The target is a DUF1515 domain-containing protein from Acetobacteraceae.

Target sequence: MAESLADLAAKIEEHSAVIATHTGDIADLKNSLDQTQKTLAAMSEKQAEFHGENRARSEHQERTSRESAEKTQSAVKSLADQVSRLGSVRGWVGWAVVTATSAGVATVMSHLAIHP

Starting minibinder sequence: SEARREMQRELIDVIQSDDEERRRRFFKELDGDLSEEDYELQMALAEIAREAFANGEDDSLEYLLRVLQVARQKLSEERFLAFVERFQFFASQ

Predicted starting complex, target first:
Amino acid sequence: MAESLADLAAKIEEHSAVIATHTGDIADLKNSLDQTQKTLAAMSEKQAEFHGENRARSEHQERTSRESAEKTQSAVKSLADQVSRLGSVRGWVGWAVVTATSAGVATVMSHLAIHP
Amino acid sequence: SEARREMQRELIDVIQSDDEERRRRFFKELDGDLSEEDYELQMALAEIAREAFANGEDDSLEYLLRVLQVARQKLSEERFLAFVERFQFFASQ
């Protein structure tokens, strides 16, 4: 009915203010989304880097284990050759028992063998 | 050497003995830090030795493999290699 031009102008002014506020909020949300996307990309890069480091660590462990196994196999083969030359079990089994557990015992026995 | 041969004879005699206290004293005198777990390993190997002595068999390789299997079961990889190297050194003397 008698809503004046002043009432309509006031409503237009009010709506313009709300539109400006929403425009600012939309810009803030866009900036927050952009920052979130950059953070996710950085996390993805760190995750890829972590997996690469784990793979390298696993490969090093596998190589070290293989090298240790080869060293052990070589030592066992040399021991088998020496035991074969000794002939009887009595010639070596006492040494196997006494040397099974201690470098200190091996040191004492080495001294006895060197100083007849 | 005389000392080496005498020790070897005493090792065999102790291993063959029925006297557990004599065996325990003997191996603990050689290694004052010998743990019960390590003593159990030495006695497991001694049992293989006693079996070999009872059978009169000269097949050193077969008994060596049994010794190595028991040692491999009870020792870490690093300790097993150390054992083999010590054993090899003394056996070569």

All structures and binding outcomes here are predicted rather than measured.

Q: What does F83→Y/A91→L, in binder helix 5, do to the starting design?

A: The pair is expected to help, and this design becomes the running best. Y83 keeps phenylalanine's packing against target A96, T99 and A100 and adds a hydrogen bond to the A96 backbone. Where alanine only grazed target L86, the longer L91 meets Q82, L86 and W92. Either change could explain the gain.

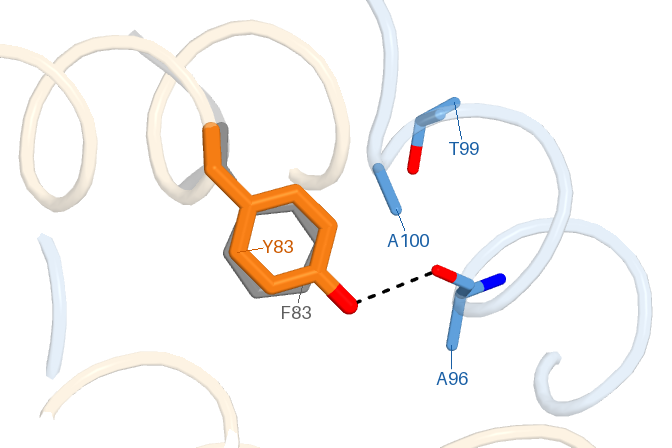
F83→Y beside target A96, T99 and A100, with the old side chain gray, the new one orange and target residues blue. Each close-up shows one of several predicted models, with close polar atoms joined by dashes; the description keeps to bonds found in a majority of the models.

Q: How does R4→F/L64→V, in binder helices 1 and 4, compare with the running best?

A: It is inferior by the score and is dropped. F4 keeps arginine's contact with target W95 and adds M109, L112 and A113. The shorter V64 retains target L79 and V83 but loses A80 and W92. Thinner hydrophobic packing may be the cost, though neither change is tested alone.

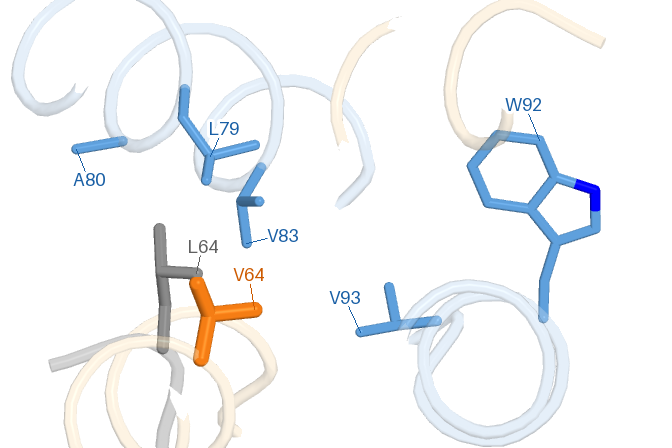
L64→V with target L79, A80, V83, W92 and V93.

Q: What follows from L68→K in binder helix 4?

A: The calculation strongly disfavors it, so leucine stays. L68 only brushes target V76 and L79, and the lysine design cannot be placed reliably on the target. One possibility is that a charge here disturbs the binder's own hydrophobic packing.

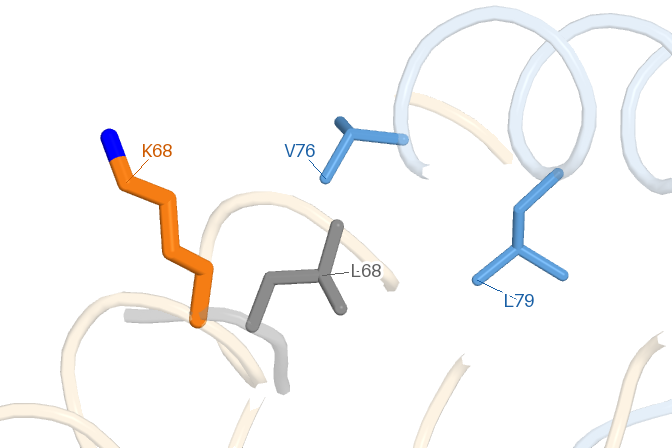
L68→K, laid onto the earlier design's pose, with target V76 and L79.

Q: How does I15→A/Q42→V/L61→Q, across binder helices 1, 3 and 4, fare?

A: It scores about level with the running best and is not kept. A15 loses isoleucine's contact with target V97. V42 exchanges glutamine's packing and backbone hydrogen bond at target V97 for packing against A100 and T101. Q61 trades contact with target A80 for a hydrogen bond to S84. Gains and losses may cancel.

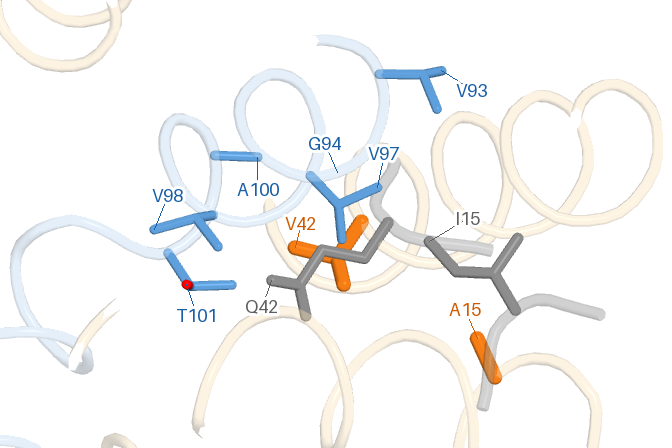
Q42→V and I15→A with target V93, G94, V97, V98, A100 and T101.

Q: What is the effect of D58→E, in a binder loop?

A: It is computed to be neutral, and D58 remains. Neither acidic side chain holds a steady contact with the target, so the extra length seems to offer little.

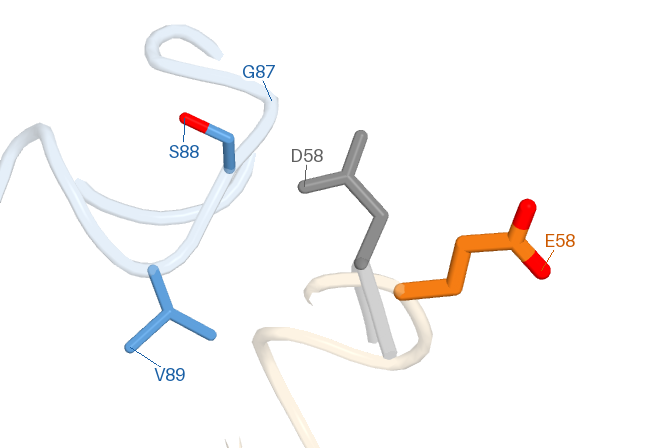
D58→E with target G87, S88 and V89.

Q: What happens with R86→S in binder helix 5?

A: Predicted binding hardly moves, and arginine is retained. R86 hydrogen-bonds to the backbone of target T99 and A100 and lies against S102 and V105, while serine simply touches T99 and V105. Those bonds apparently add little net benefit, perhaps because water can replace them.

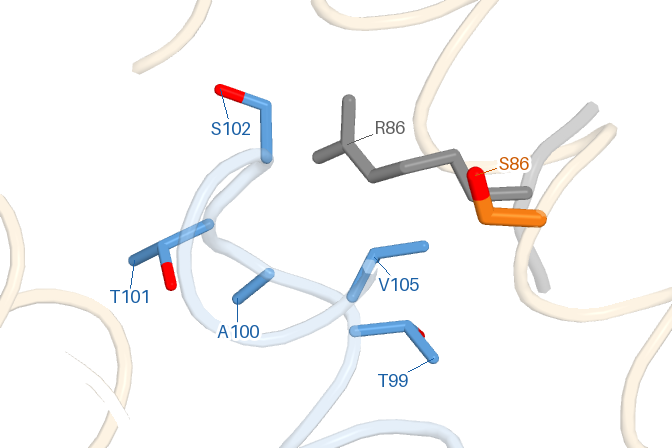
R86→S with target T99, A100, T101, S102 and V105.

Q: And E77→D, earlier in the same helix?

A: The result is a near tie, leaving the running best as it is. The shorter aspartate gives up glutamate's hydrogen bond to target S68, which suggests that this contact at the edge of the site is dispensable.

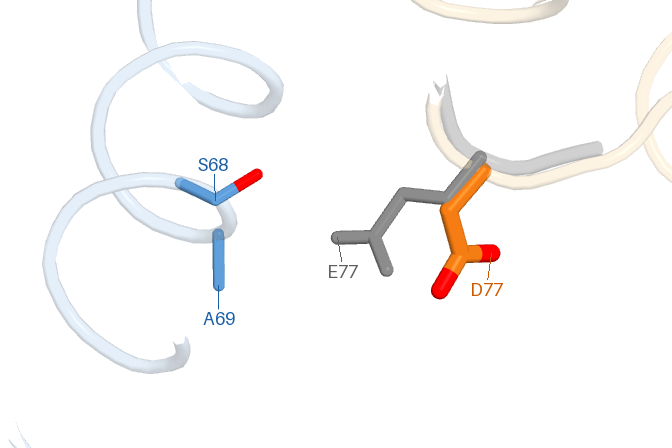
E77→D with target S68 and A69.

Q: How does the calculation treat L61→V in binder helix 4?

A: It is neither favored nor disfavored, and L61 stays. Leucine rests against target A80, whereas valine rests against S84, one helical turn along. One modest contact appears to substitute for another.

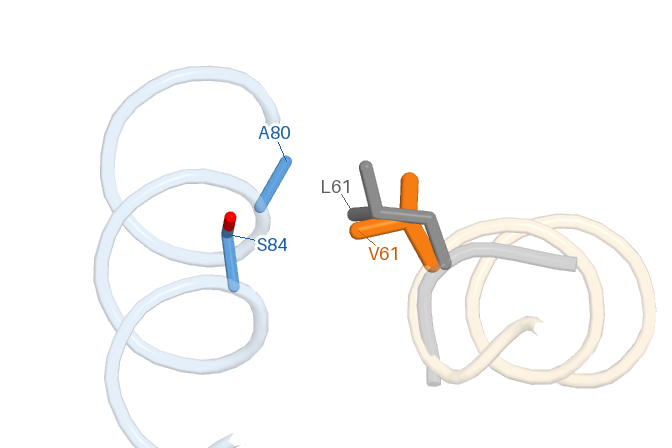
L61→V with target A80 and S84.

Q: What comes of D31→N/Q42→A, in binder helices 2 and 3?

A: The design is about equal by the score and is set aside. D31 only skims target T101, A103 and G104, while N31 hydrogen-bonds to T101 and the G104 backbone. Alanine at 42, however, loses glutamine's packing and backbone hydrogen bond at target V97. One change may be masking the other.

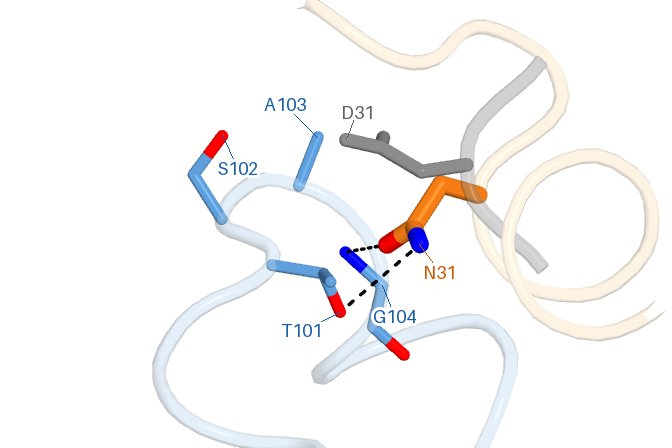
D31→N with target T101, S102, A103 and G104.

Q: Where does L61→Y, in binder helix 4, leave the design?

A: Predicted binding is much the same, so the change is not adopted. Tyrosine makes only glancing contact with target A80, where leucine packed. Since valine is also tolerated, this position seems undemanding about size.

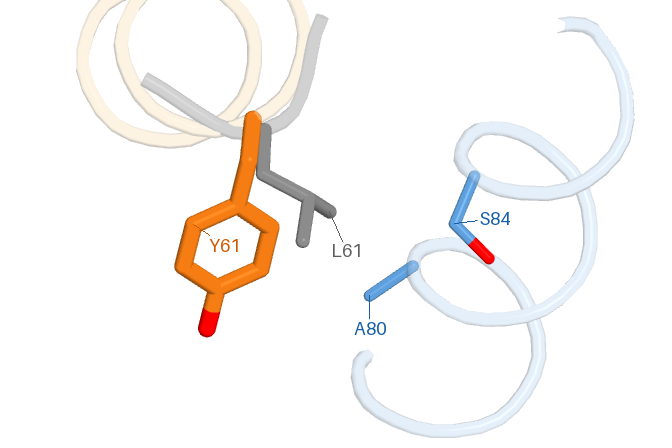
L61→Y with target A80 and S84.

Q: What does Q8→R/L91→A do, in binder helices 1 and 5?

A: It is expected to make little difference and is not carried forward. R8 replaces glutamine's hydrogen bond to the target R90 backbone with packing against G91 and W95. A91 loses leucine's packing with target Q82, L86 and W92, but touches W95 and bonds to Q82 through its own backbone. This hints that Y83 mattered more in the first design, although R8 could be compensating.

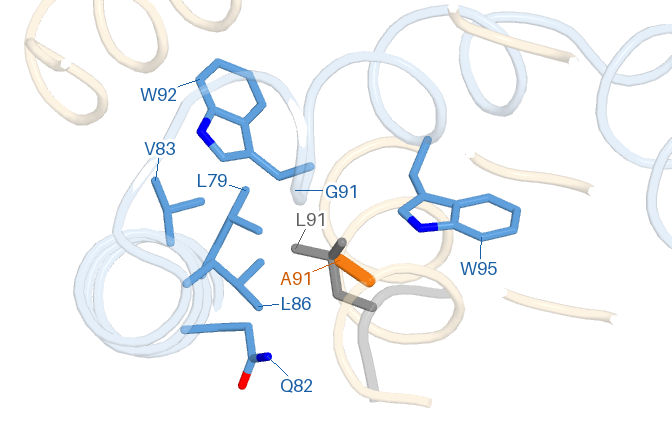
L91→A with target L79, Q82, V83, L86, G91, W92 and W95.

Q: How does E85→Y, in binder helix 5, compare?

A: The calculation shows no clear preference, and E85 remains. Glutamate scarcely reaches target K71, while tyrosine settles against target A75. An added contact evidently need not improve the prediction.

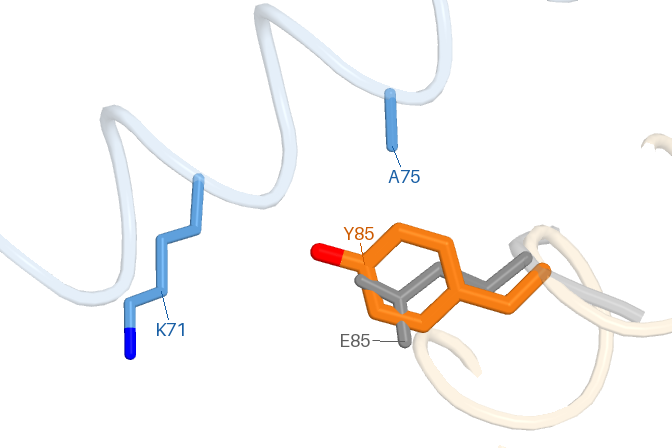
E85→Y with target K71 and A75.

Q: What is the outcome of L30→S/A52→F/Y83→I, in binder helices 2, 3 and 5?

A: This is a poorer predicted binder, and it is discarded. S30 still touches and hydrogen-bonds to target T107 but lacks leucine's hydrophobic contacts with V98 and V108. F52, despite its bulk, engages target V89 less than alanine did. I83 keeps target A100 but loses packing with A96 and T99 and the bond to the A96 backbone. Any of these losses could contribute.

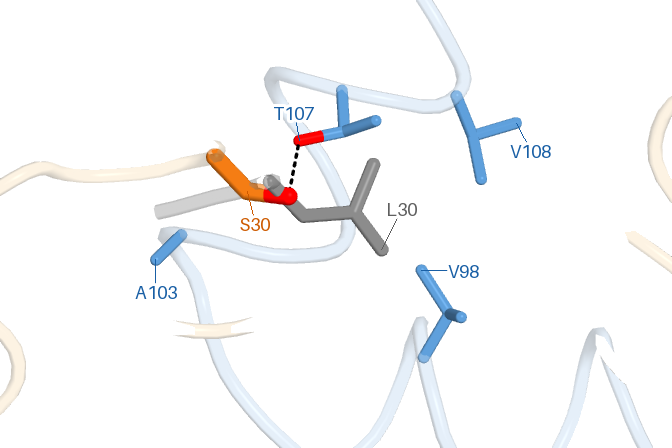
L30→S with target V98, A103, T107 and V108.

Q: What does D31→N, in binder helix 2, do by itself?

A: It is computed to be favorable and joins the running best. Aspartate's marginal contacts give way to a hydrogen bond with target T101, and binder Q42 gains a bond to the target V98 backbone and packing against A100. A neutral amide, able to both donate and accept hydrogen bonds, plausibly suits this uncharged stretch better than a carboxylate. The comparison also suggests that Q42→A cancelled this benefit earlier.

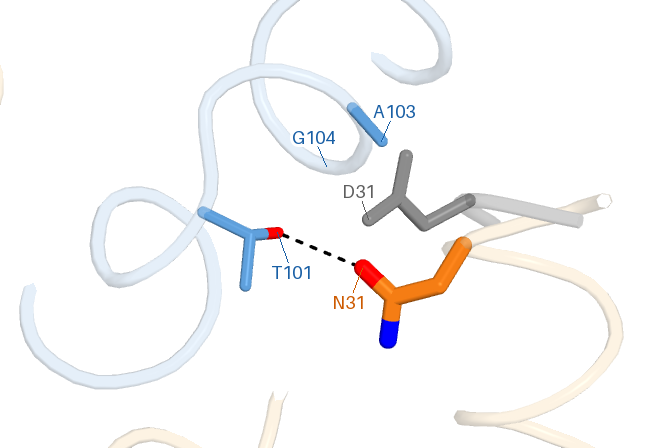
D31→N with target T101, A103 and G104.

Q: How does F53→Y/L68→I/Y83→R, in binder helices 3, 4 and 5, fare?

A: It is expected to hurt badly and is rejected. In the running best, F53 lies against target R90 and V93, L68 grazes V76 and L79, and Y83 bonds to the A96 backbone. The new design yields no trustworthy arrangement, so its contacts cannot explain the result. A charge at 83 or a β-branched residue at 68 may be disruptive, but neither is isolated.

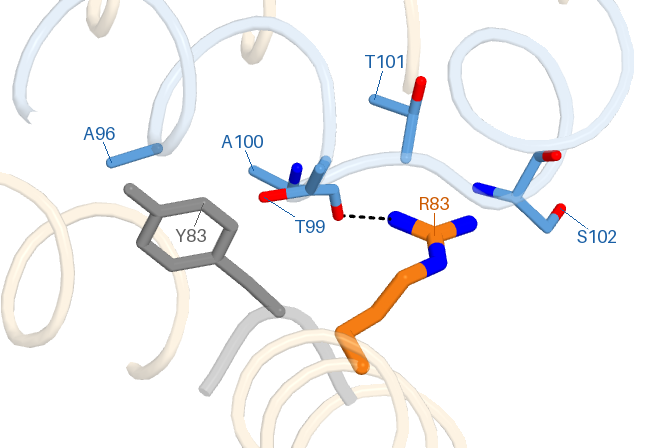
Y83→R with target A96, T99, A100, T101 and S102.

Q: What results from F53→L/E57→M/S60→N, spanning binder helix 3, the next loop and helix 4?

A: The design is superior by the score and becomes the running best. Serine at 60 hydrogen-bonded only to target W92. N60 keeps that bond, packs against V83 and W92, and bonds to the backbone of V83, L86, G87 and V89. L53 keeps target V93 but loses R90, while M57 gives up glutamate's salt bridge to R90 and most of its contact with V89. The amide's fit to the exposed backbone around the target loop is a likely source of the gain, though the three changes are not separated.

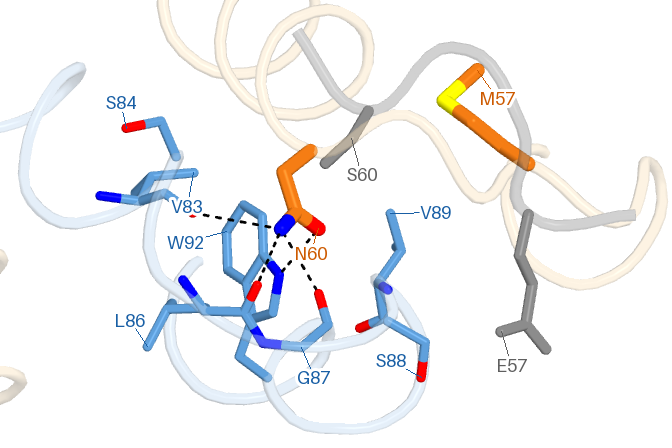
S60→N and E57→M with target V83, S84, L86, G87, S88, V89 and W92.

Q: What is the effect of R4→F/I12→M, both in binder helix 1?

A: The pair is computed to be unfavorable and is not kept. F4 adds target W95 to arginine's contact with L112, and M12 touches target R90 and V93 as isoleucine did. Nearby, binder Q8 loses its bond to the target G91 backbone and its packing with G91 and W92, which may account for the decline. Both designs containing F4 score lower, but each also carries another change.

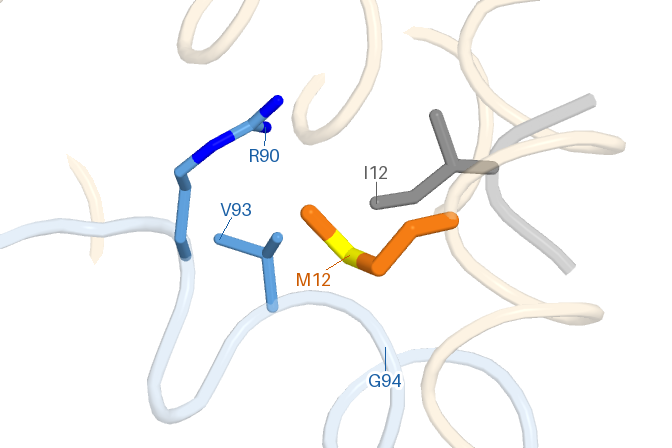
I12→M with target R90, V93 and G94.

The best design overall carries D31→N/F53→L/E57→M/S60→N/F83→Y/A91→L and is a far better predicted binder than the start.

Final sequence: SEARREMQRELIDVIQSDDEERRRRFFKELNGDLSEEDYELQMALAEIAREALANGMDDNLEYLLRVLQVARQKLSEERFLAYVERFQFFLSQ

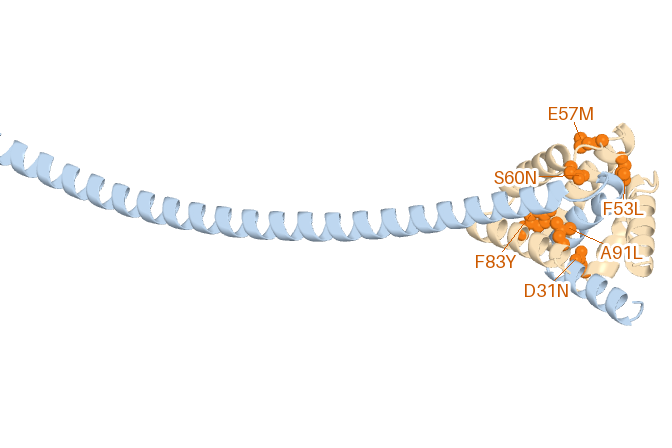
The whole final complex, with the target pale blue, the binder pale orange and side chains that differ from the start as orange spheres.

The predictions favor a binder that covers the target's nonpolar helical surfaces with hydrophobic side chains and meets its backbone and small polar residues with neutral hydrogen-bonding groups. In the model, binder L11, L30, Y63, L64, V84, F87 and F90 supply much of the packing, notably around target L79, W92, W95 and V98. The favored designs add tyrosine at binder position 83 for the target A96 backbone, asparagine at 31 for target T101 and asparagine at 60 for the loop around target G87, while keeping glutamine at 42 beside target V97. Of the adopted changes, only D31→N is shown to help the prediction on its own.

Binder positions 58, 61, 77, 85 and 86 tolerate the substitutions tried, without computed gain. The predictions argue most directly against lysine at 68, even though the leucine there hardly meets the target. With less certainty, because the changes come in groups, they also discourage shrinking binder L30, Q42 or L64, replacing Y83 with isoleucine or arginine, and putting phenylalanine at position 4.